# Designing a minibinder for ribosomal protein bS20

The starting design is a 68-residue, two-helix minibinder lying along small ribosomal subunit protein bS20 from the Patescibacteria group. All structures and binding effects here are computed predictions, not measurements.

Target sequence: MAITSSAKKAIRVAEHRQVFNVHRKQMILSLERQVRKALTAGDVSGAKALLPKMYQAIDKAAKTKFIKKNTAARMKSRVAARVNKGTKK

Starting binder sequence: DEEEEEEEEEDLEEFLAIFLNQERNYIRMLNRSRDPEIRRMLIRAISRVARGIDRLRRELRRLREERQ

Predicted starting complex, target first:
């Protein structure tokens, strides 16, 4: 009884988290594509303006344990490096 | 731009691995459950995460085809 009720709750919570995780995945990918498009168009200022939103999305994904902290750090470092490369050239 | 496409591919693979692990966890729970309601809940959860997996695989395939 209690074990079955606990299992049902765990499944419902996991499904709820899955809905948000799909959204978090899509937000991160969308922002990555927006940064790439801005840099391809030579809009370095626009790309820079996207970084805070990008960091917020990545950090949220890590806070909710959708991605690991190491993954989040790597994603943030890569996008910062990409934008910095664009500002130098 | 090849570095940016490689980075996107890595992120898609990371998300795919996460969803595959979730599917594996649900399947493990399904294999151990005899409760009909729990089994129905798990079948629905598996179906939903499987659709996400399929979308990620299609995105990966599309990205890889665009490069070569």
């Amino acid at each position: 009884m209690a074990i079955t009720s606990s299992a049902k709750k765990a499944i419902r919570v996991a499904e709820h988290r899955q809905v948000f995780n799909v959204h978090r995945k899509q937000m991160i990918l969308s922002l990555e594509r927006q940064v790439r498009k801005a840099l391809t168009a030579g809009d370095v200022s626009g790309a820079k303006a996207l970084l805070p939103k990008m960091y917020q999305a990545i950090d949220k994904a890590a806070k909710t344990k959708f991605i690991k902290k190491n993954t989040a750090a790597r994603m943030k470092s890569r996008v910062a490096a990409r934008v910095n490369k664009g500002t130098k050239k | 731009d090849e570095e940016e496409e490689e980075e996107e591919e890595e992120d898609l693979e990371e998300f795919l691995a996460i969803f595959l692990n979730q599917e594996r966890n649900y399947i493990r729970m399904l294999n151990r459950s005899r409760d009909p309601e729990i089994r129905r809940m798990l079948i629905r959860a598996i179906s939903r995460v499987a659709r996400g997996i399929d979308r990620l695989r299609r995105e990966l395939r599309r990205l890889r085809e665009e490069r070569q």

The binder's first helix sets acidic residues against target arginines, and F15, I18 and F19 around target F66. Its second helix reaches target K8, I11 and E15. Each variant makes replacements in the reference, the best binder so far.

## 1. L12Y + F15Y + Y26Q

Binder L12 touches target L29, F15 sits among target K25, I28, L29, F66 and M75, and Y26 meets target A14. With these replacements, the binder likely ranks far below the reference. Y15 loses target I28 and Q26 only grazes target A14. The largely nonpolar patch may accommodate added hydroxyls poorly.

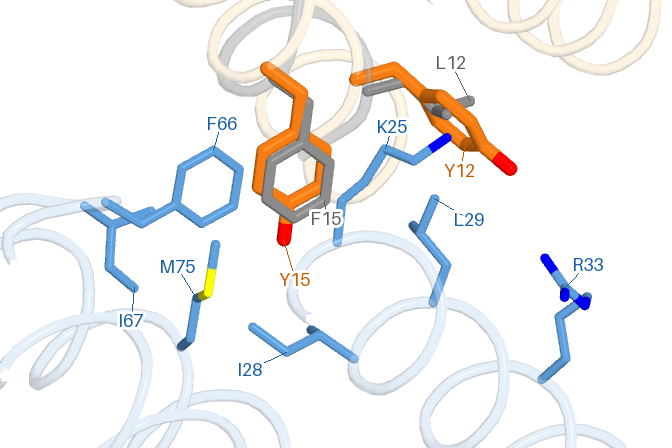
F15Y and L12Y near target I28, L29 and F66, with old side chains gray, new ones orange and target residues blue. In every panel, a dashed line is a polar contact in that particular model; a bond that most other predictions lack is treated as absent in the text.

## 2. D11W + I18Y + D35I + V49Y

Binder D11 pairs with target R78 but lies near acidic target E32. I18 touches target F66, while D35 and V49 make only glancing contact. The prediction is a large regression. W11 reaches target I28 and M54, and Y18 hydrogen-bonds to target N21. These gains don't explain the result, though crowding might.

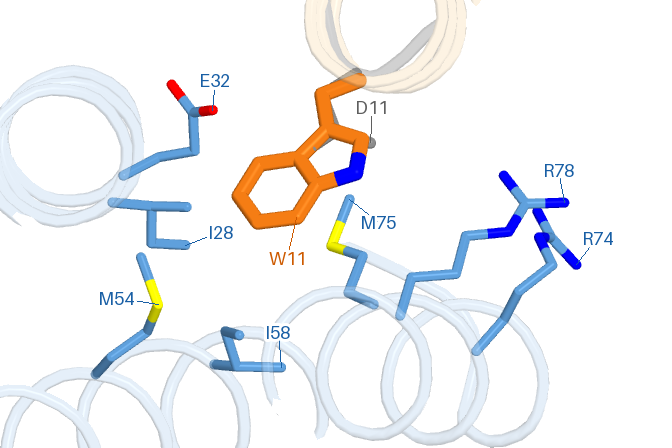
D11W near target I28, E32, M54 and M75.

## 3. E4A + D11M + A45L

Binder E4 rests on target R36 and R82, D11 lies between target E32 and R78, and A45 touches target E15. The replacements make predicted binding stronger, and this becomes the reference. M11 lies against target E32 and M75, and L45 adds target A14. Relieved repulsion and fuller packing may both contribute.

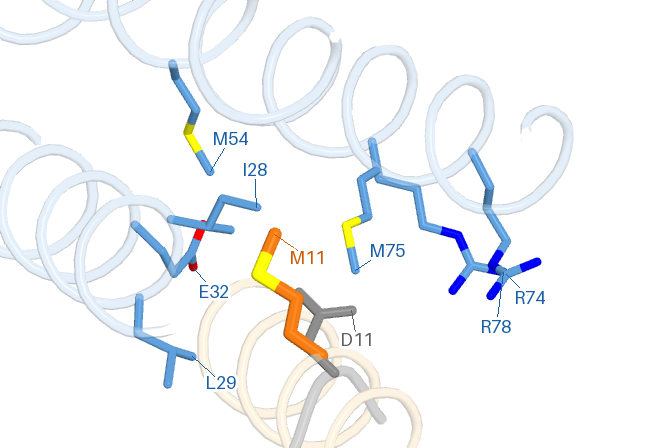
D11M near target E32, M75 and R78.

## 4. I18R + I38V + V49Y + L56T

Binder I18 touches target F66 and I67, I38 target T4 and K8, V49 target Q18, and L56 target K25. If we introduce these replacements, we expect steady binding, so the reference stays. R18 hydrogen-bonds to the target backbone and T56 to target K25, perhaps offsetting lost packing on target I67 and T4.

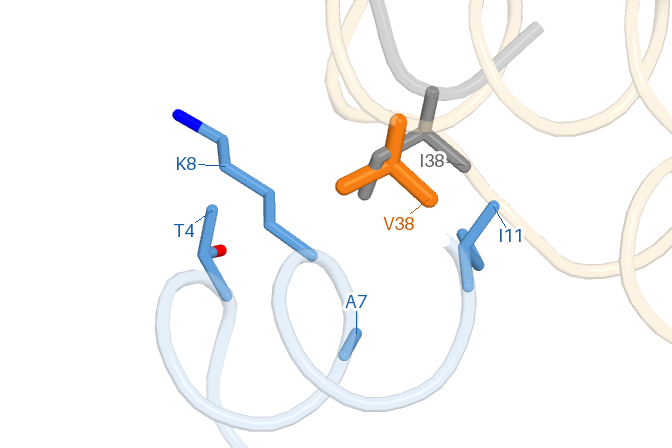
I38V near target T4 and K8.

## 5. F15K + D35Q + E59R

Binder F15 occupies the patch around target I28, D35 skims target T4 and K8, and E59 pairs with target R33. This variant likely ranks far below the reference. No reliable pose emerges. Plausibly, lysine suits the nonpolar patch poorly and the basic target repels added positive charge.

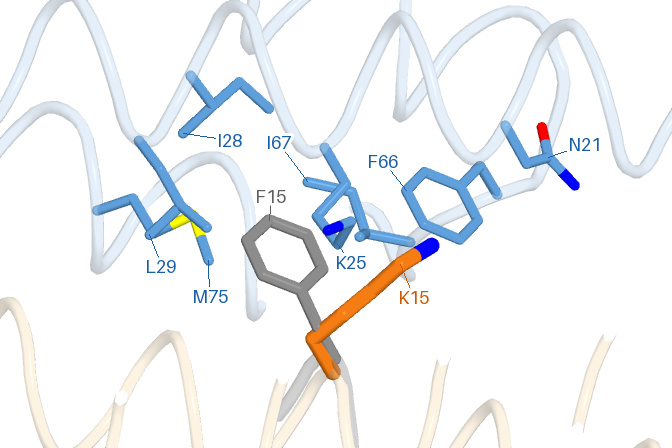
F15K near target I28, L29 and F66, laid onto the reference's pose.

## 6. E14Q + V49M + E66R

Binder E14 hydrogen-bonds to target T71 and pairs with target R74, V49 touches target Q18, and E66 has no lasting partner. The prediction is essentially no change, and the reference stays. Q14 still touches target T71, and M49 target Q18. The lost polar bonds appear dispensable here.

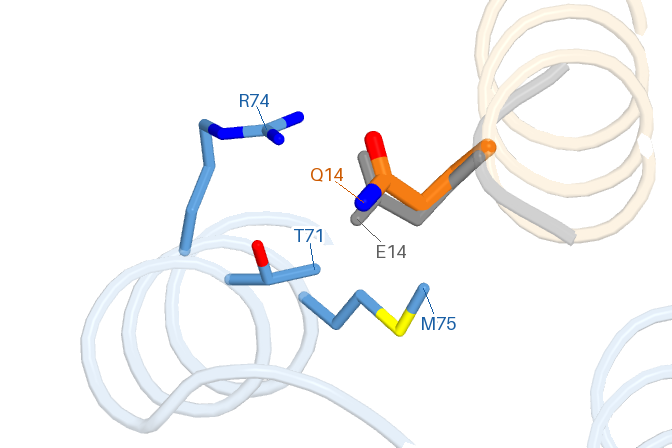
E14Q near target T71 and R74.

## 7. E7W + M11L + E59D

Binder E7 rests on target R78, M11 on target E32 and M75, and E59 pairs with target R33. The replacements make predicted binding weaker. W7 and L11 both contact target E32 and M75, while D59 keeps the salt bridge. Crowding, or losing an acid beside target arginines, may be responsible.

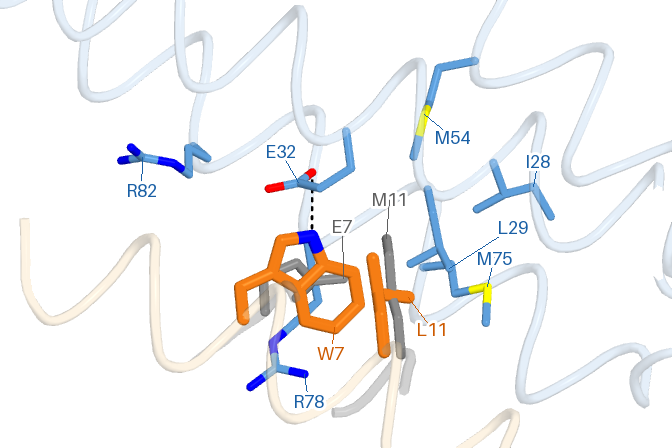
E7W and M11L near target E32, M75 and R78.

## 8. E7D + Q22V + L56T

Binder E7 touches target R78, Q22 grazes target Q18 and N21, and L56 lies on target K25. If we introduce these replacements, we expect tighter binding, giving a new reference. D7 forms salt bridges with target R78 and R82, and T56 hydrogen-bonds to target K25. The shorter acid may position its charge better, though its contribution isn't isolated.

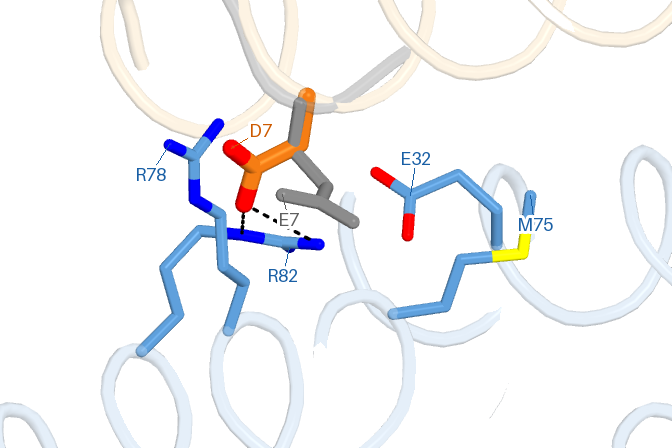
E7D near target R78 and R82.

## 9. E3S + E10Q + E14R + I18V

Binder E3 pairs with target K85 and E10 with target R74 and R78. E14 bonds to target T71, and I18 touches target F66 and I67. With these replacements, the binder likely falls far below the reference. Its placement becomes uncertain. Removing several acids and adding arginine probably undermines attraction to this basic surface.

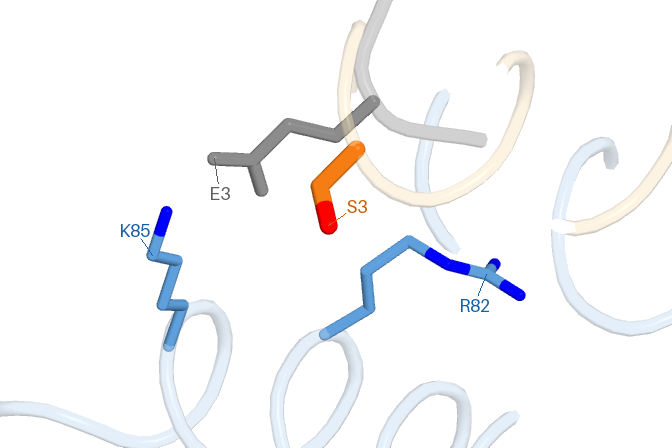
E3S near target R82 and K85, laid onto the reference's pose.

## 10. E2N + A50R + E59Q

Binder E2 and A50 lack lasting partners, while E59 now pairs with target K25. The prediction is about level with the reference, which stays. N2 and R50 remain uninvolved. Q59 hydrogen-bonds to target K25 and Q26, perhaps compensating for the salt bridge.

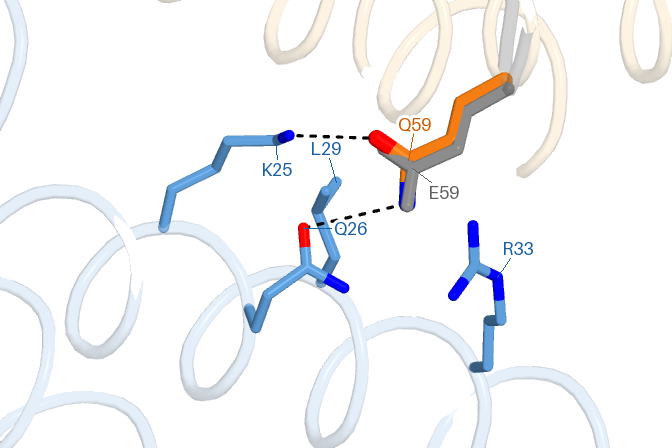
E59Q near target K25 and Q26.

## 11. E5L + R48K + G52E + E59Q

Binder E5 grazes target R36, R48 touches target Q18 and V19, G52 skims target K25, and E59 pairs with that lysine. The replacements make predicted binding stronger, and this becomes the reference. L5 settles against target R36, K48 largely withdraws, and Q59 bonds as in variant 10. E52 touches target V22 and takes over the salt bridge to target K25, a plausible contributor.

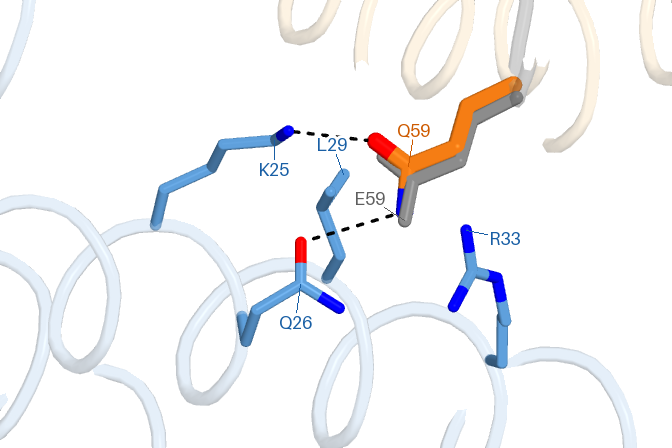
E59Q near target K25, Q26 and L29.

## 12. E10D + F19W + M41F + E66D

Binder E10 pairs with target R74 and R78, and E66 with target R36. F19 touches target Q18, K25 and F66, and M41 target K8, I11 and R12. If we introduce these replacements, we expect looser binding. W19 trades target Q18 for N21 and V22, F41 loses target R12, and the shortened acids lose target R74 and R36. Reduced reach or awkward ring fit could explain the decline.

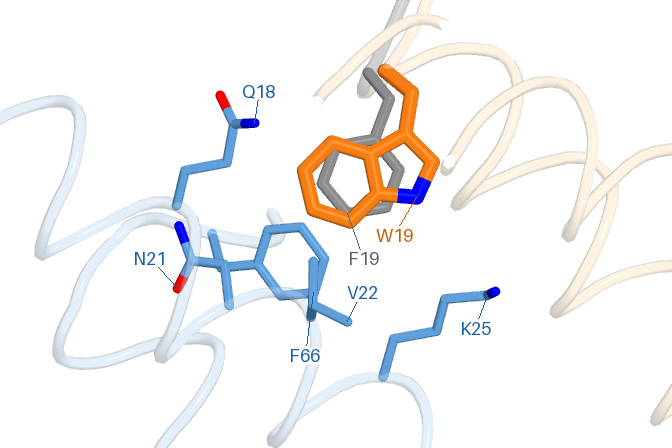
F19W near target N21, V22, K25 and F66.

## 13. Y26Q + D54A + E66A

Binder Y26 touches target A14, D54 has no lasting partner, and E66 pairs with target R36. This variant likely ranks alongside the reference, which stays. Q26 hydrogen-bonds to target Q18, and A66 gives up the salt bridge. Tolerance of Y26Q here suggests the new tyrosines were the trouble in variant 1.

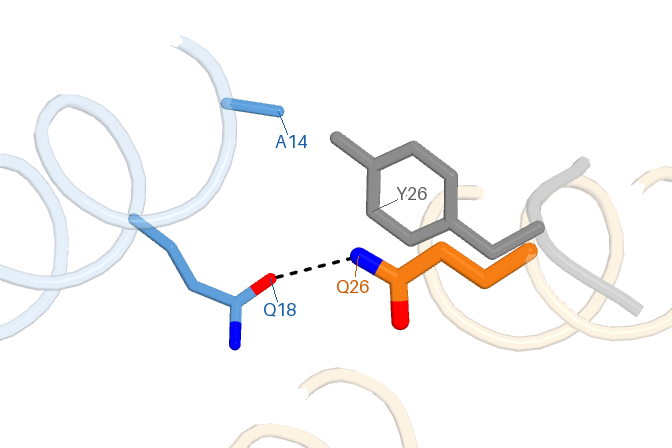
Y26Q near target A14 and Q18.

## 14. A4D + L5Q + Y26I + E52F

Binder A4 and L5 rest on target R36, Y26 touches target A14, and E52 pairs with target K25. The prediction is a large regression. D4 gains a salt bridge to target R82, but Q5 and I26 lose packing. F52 spreads over target Q18, V19 and V22. These gains apparently cannot repay the lost packing and lysine pairing.

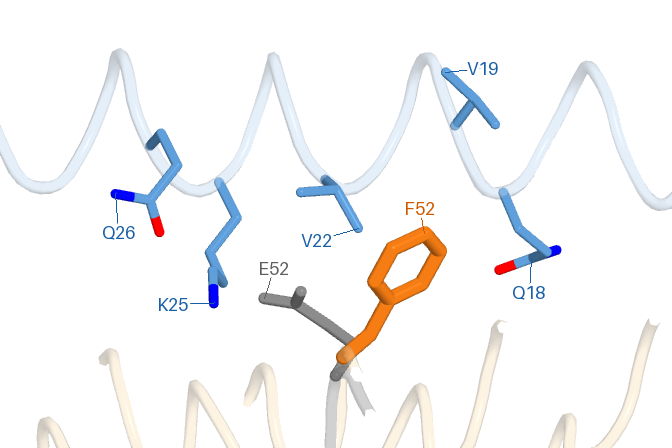
E52F near target Q18, V19, V22 and K25.

## 15. M11V + I38D + T56Q

Binder M11 touches target E32 and M75, I38 target T4 and K8, and T56 bonds to target K25. The replacements make predicted binding weaker. V11 contacts target I67 instead, and Q56 loses the hydrogen bond. D38 pairs with target K8 and bonds to the backbone of target I3, seemingly too little compensation.

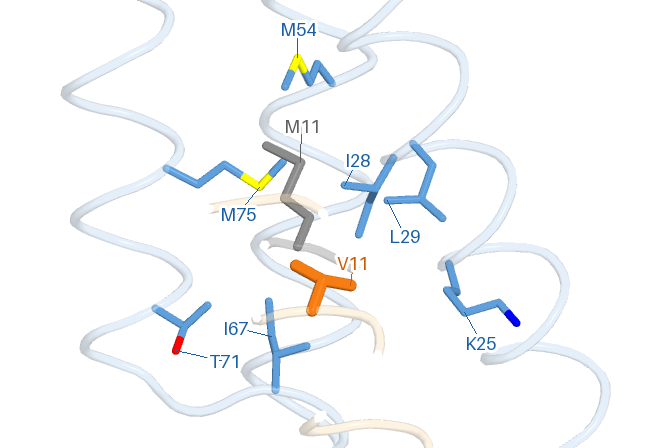
M11V near target I67 and M75.

## 16. L5D + M11N + I18P + L42F

Binder L5 touches target R36, M11 target E32 and M75, I18 target F66 and I67, and L42 target I11. If we introduce these replacements, we expect looser binding. D5 pairs with target R36, N11 bonds to target R78, and F42 keeps target I11. P18 loses target I67 and may distort the binder's helix.

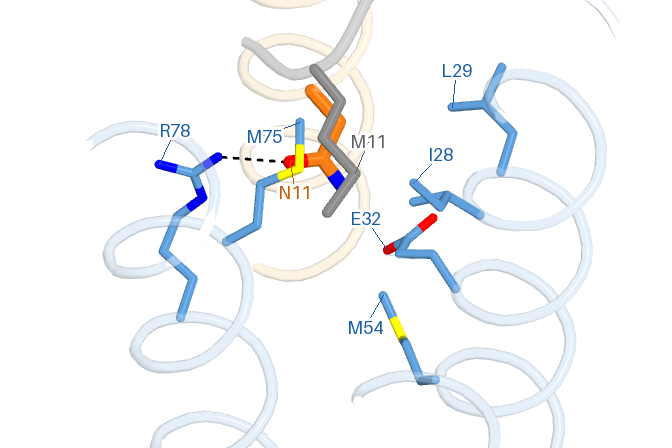
M11N near target E32, M75 and R78.

## 17. E10D + E37D + R55K

Binder E10 pairs with target R74 and R78, and E37 with target K8. R55 touches target Q26 near the like-charged K25. This variant likely ranks alongside the reference, which stays. D10 retains only target R78, D37 keeps its partner, and K55 barely reaches the target. Preserving charge may suffice, making E10D a less likely culprit in variant 12.

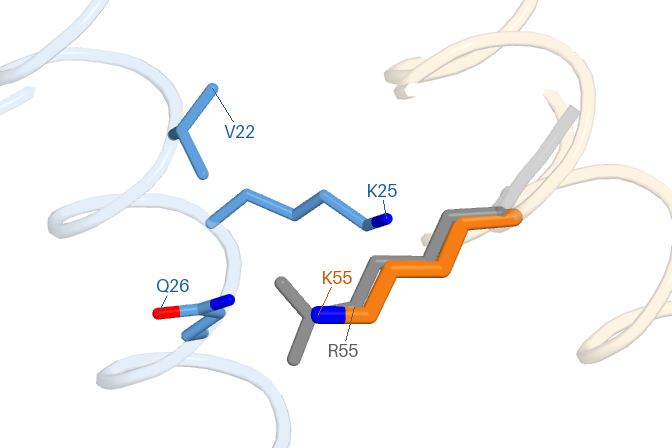
R55K near target K25 and Q26.

## What the predictions favor

The best design is variant 11, which also carries the replacements from variants 3 and 8. It is predicted to bind far better than the start, with a confidently modelled interface.

Final binder sequence: DEEALEDEEEMLEEFLAIFLNVERNYIRMLNRSRDPEIRRMLIRLISKVAREIDRTRRQLRRLREERQ

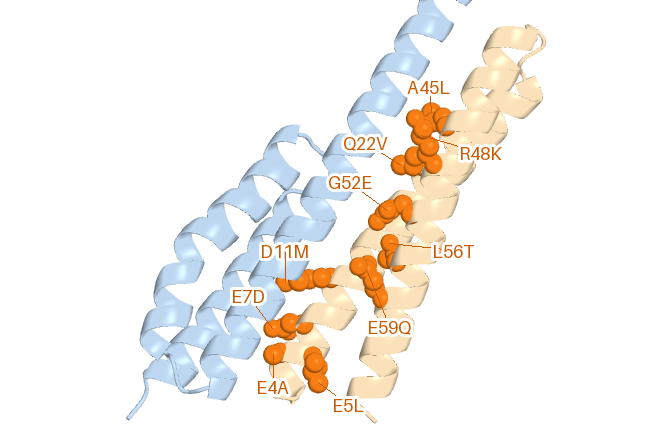
The final complex, with target pale blue, binder pale orange and side chains that differ from the start as orange spheres.

The predictions favor a nonpolar center: binder L12, F15, I18 and F19 against target I28, L29, F66 and I67. Flexible methionine appears to suit binder position 11, beside target E32 and M75. Farther along, binder I38, M41, L42 and L45 cover the target helix from T4 to E15.

Around these, the basic target favors acids: binder E3 for target K85, D7 and E10 for the target's R74, R78 and R82 cluster, E8 for target R33 and R36, and E37 for target K8. Target K25 is well served by binder E52 with the hydrogen-bonding T56 and Q59. Beside target R36, nonpolar binder A4 and L5 are favored.

Replacements were always combined, so individual preferences remain inferences. The predictions argue against polar groups at binder position 15, added bulky rings at 7, 11 and 19, proline within the first helix, and removing several of that helix's arginine- and lysine-facing acids at once.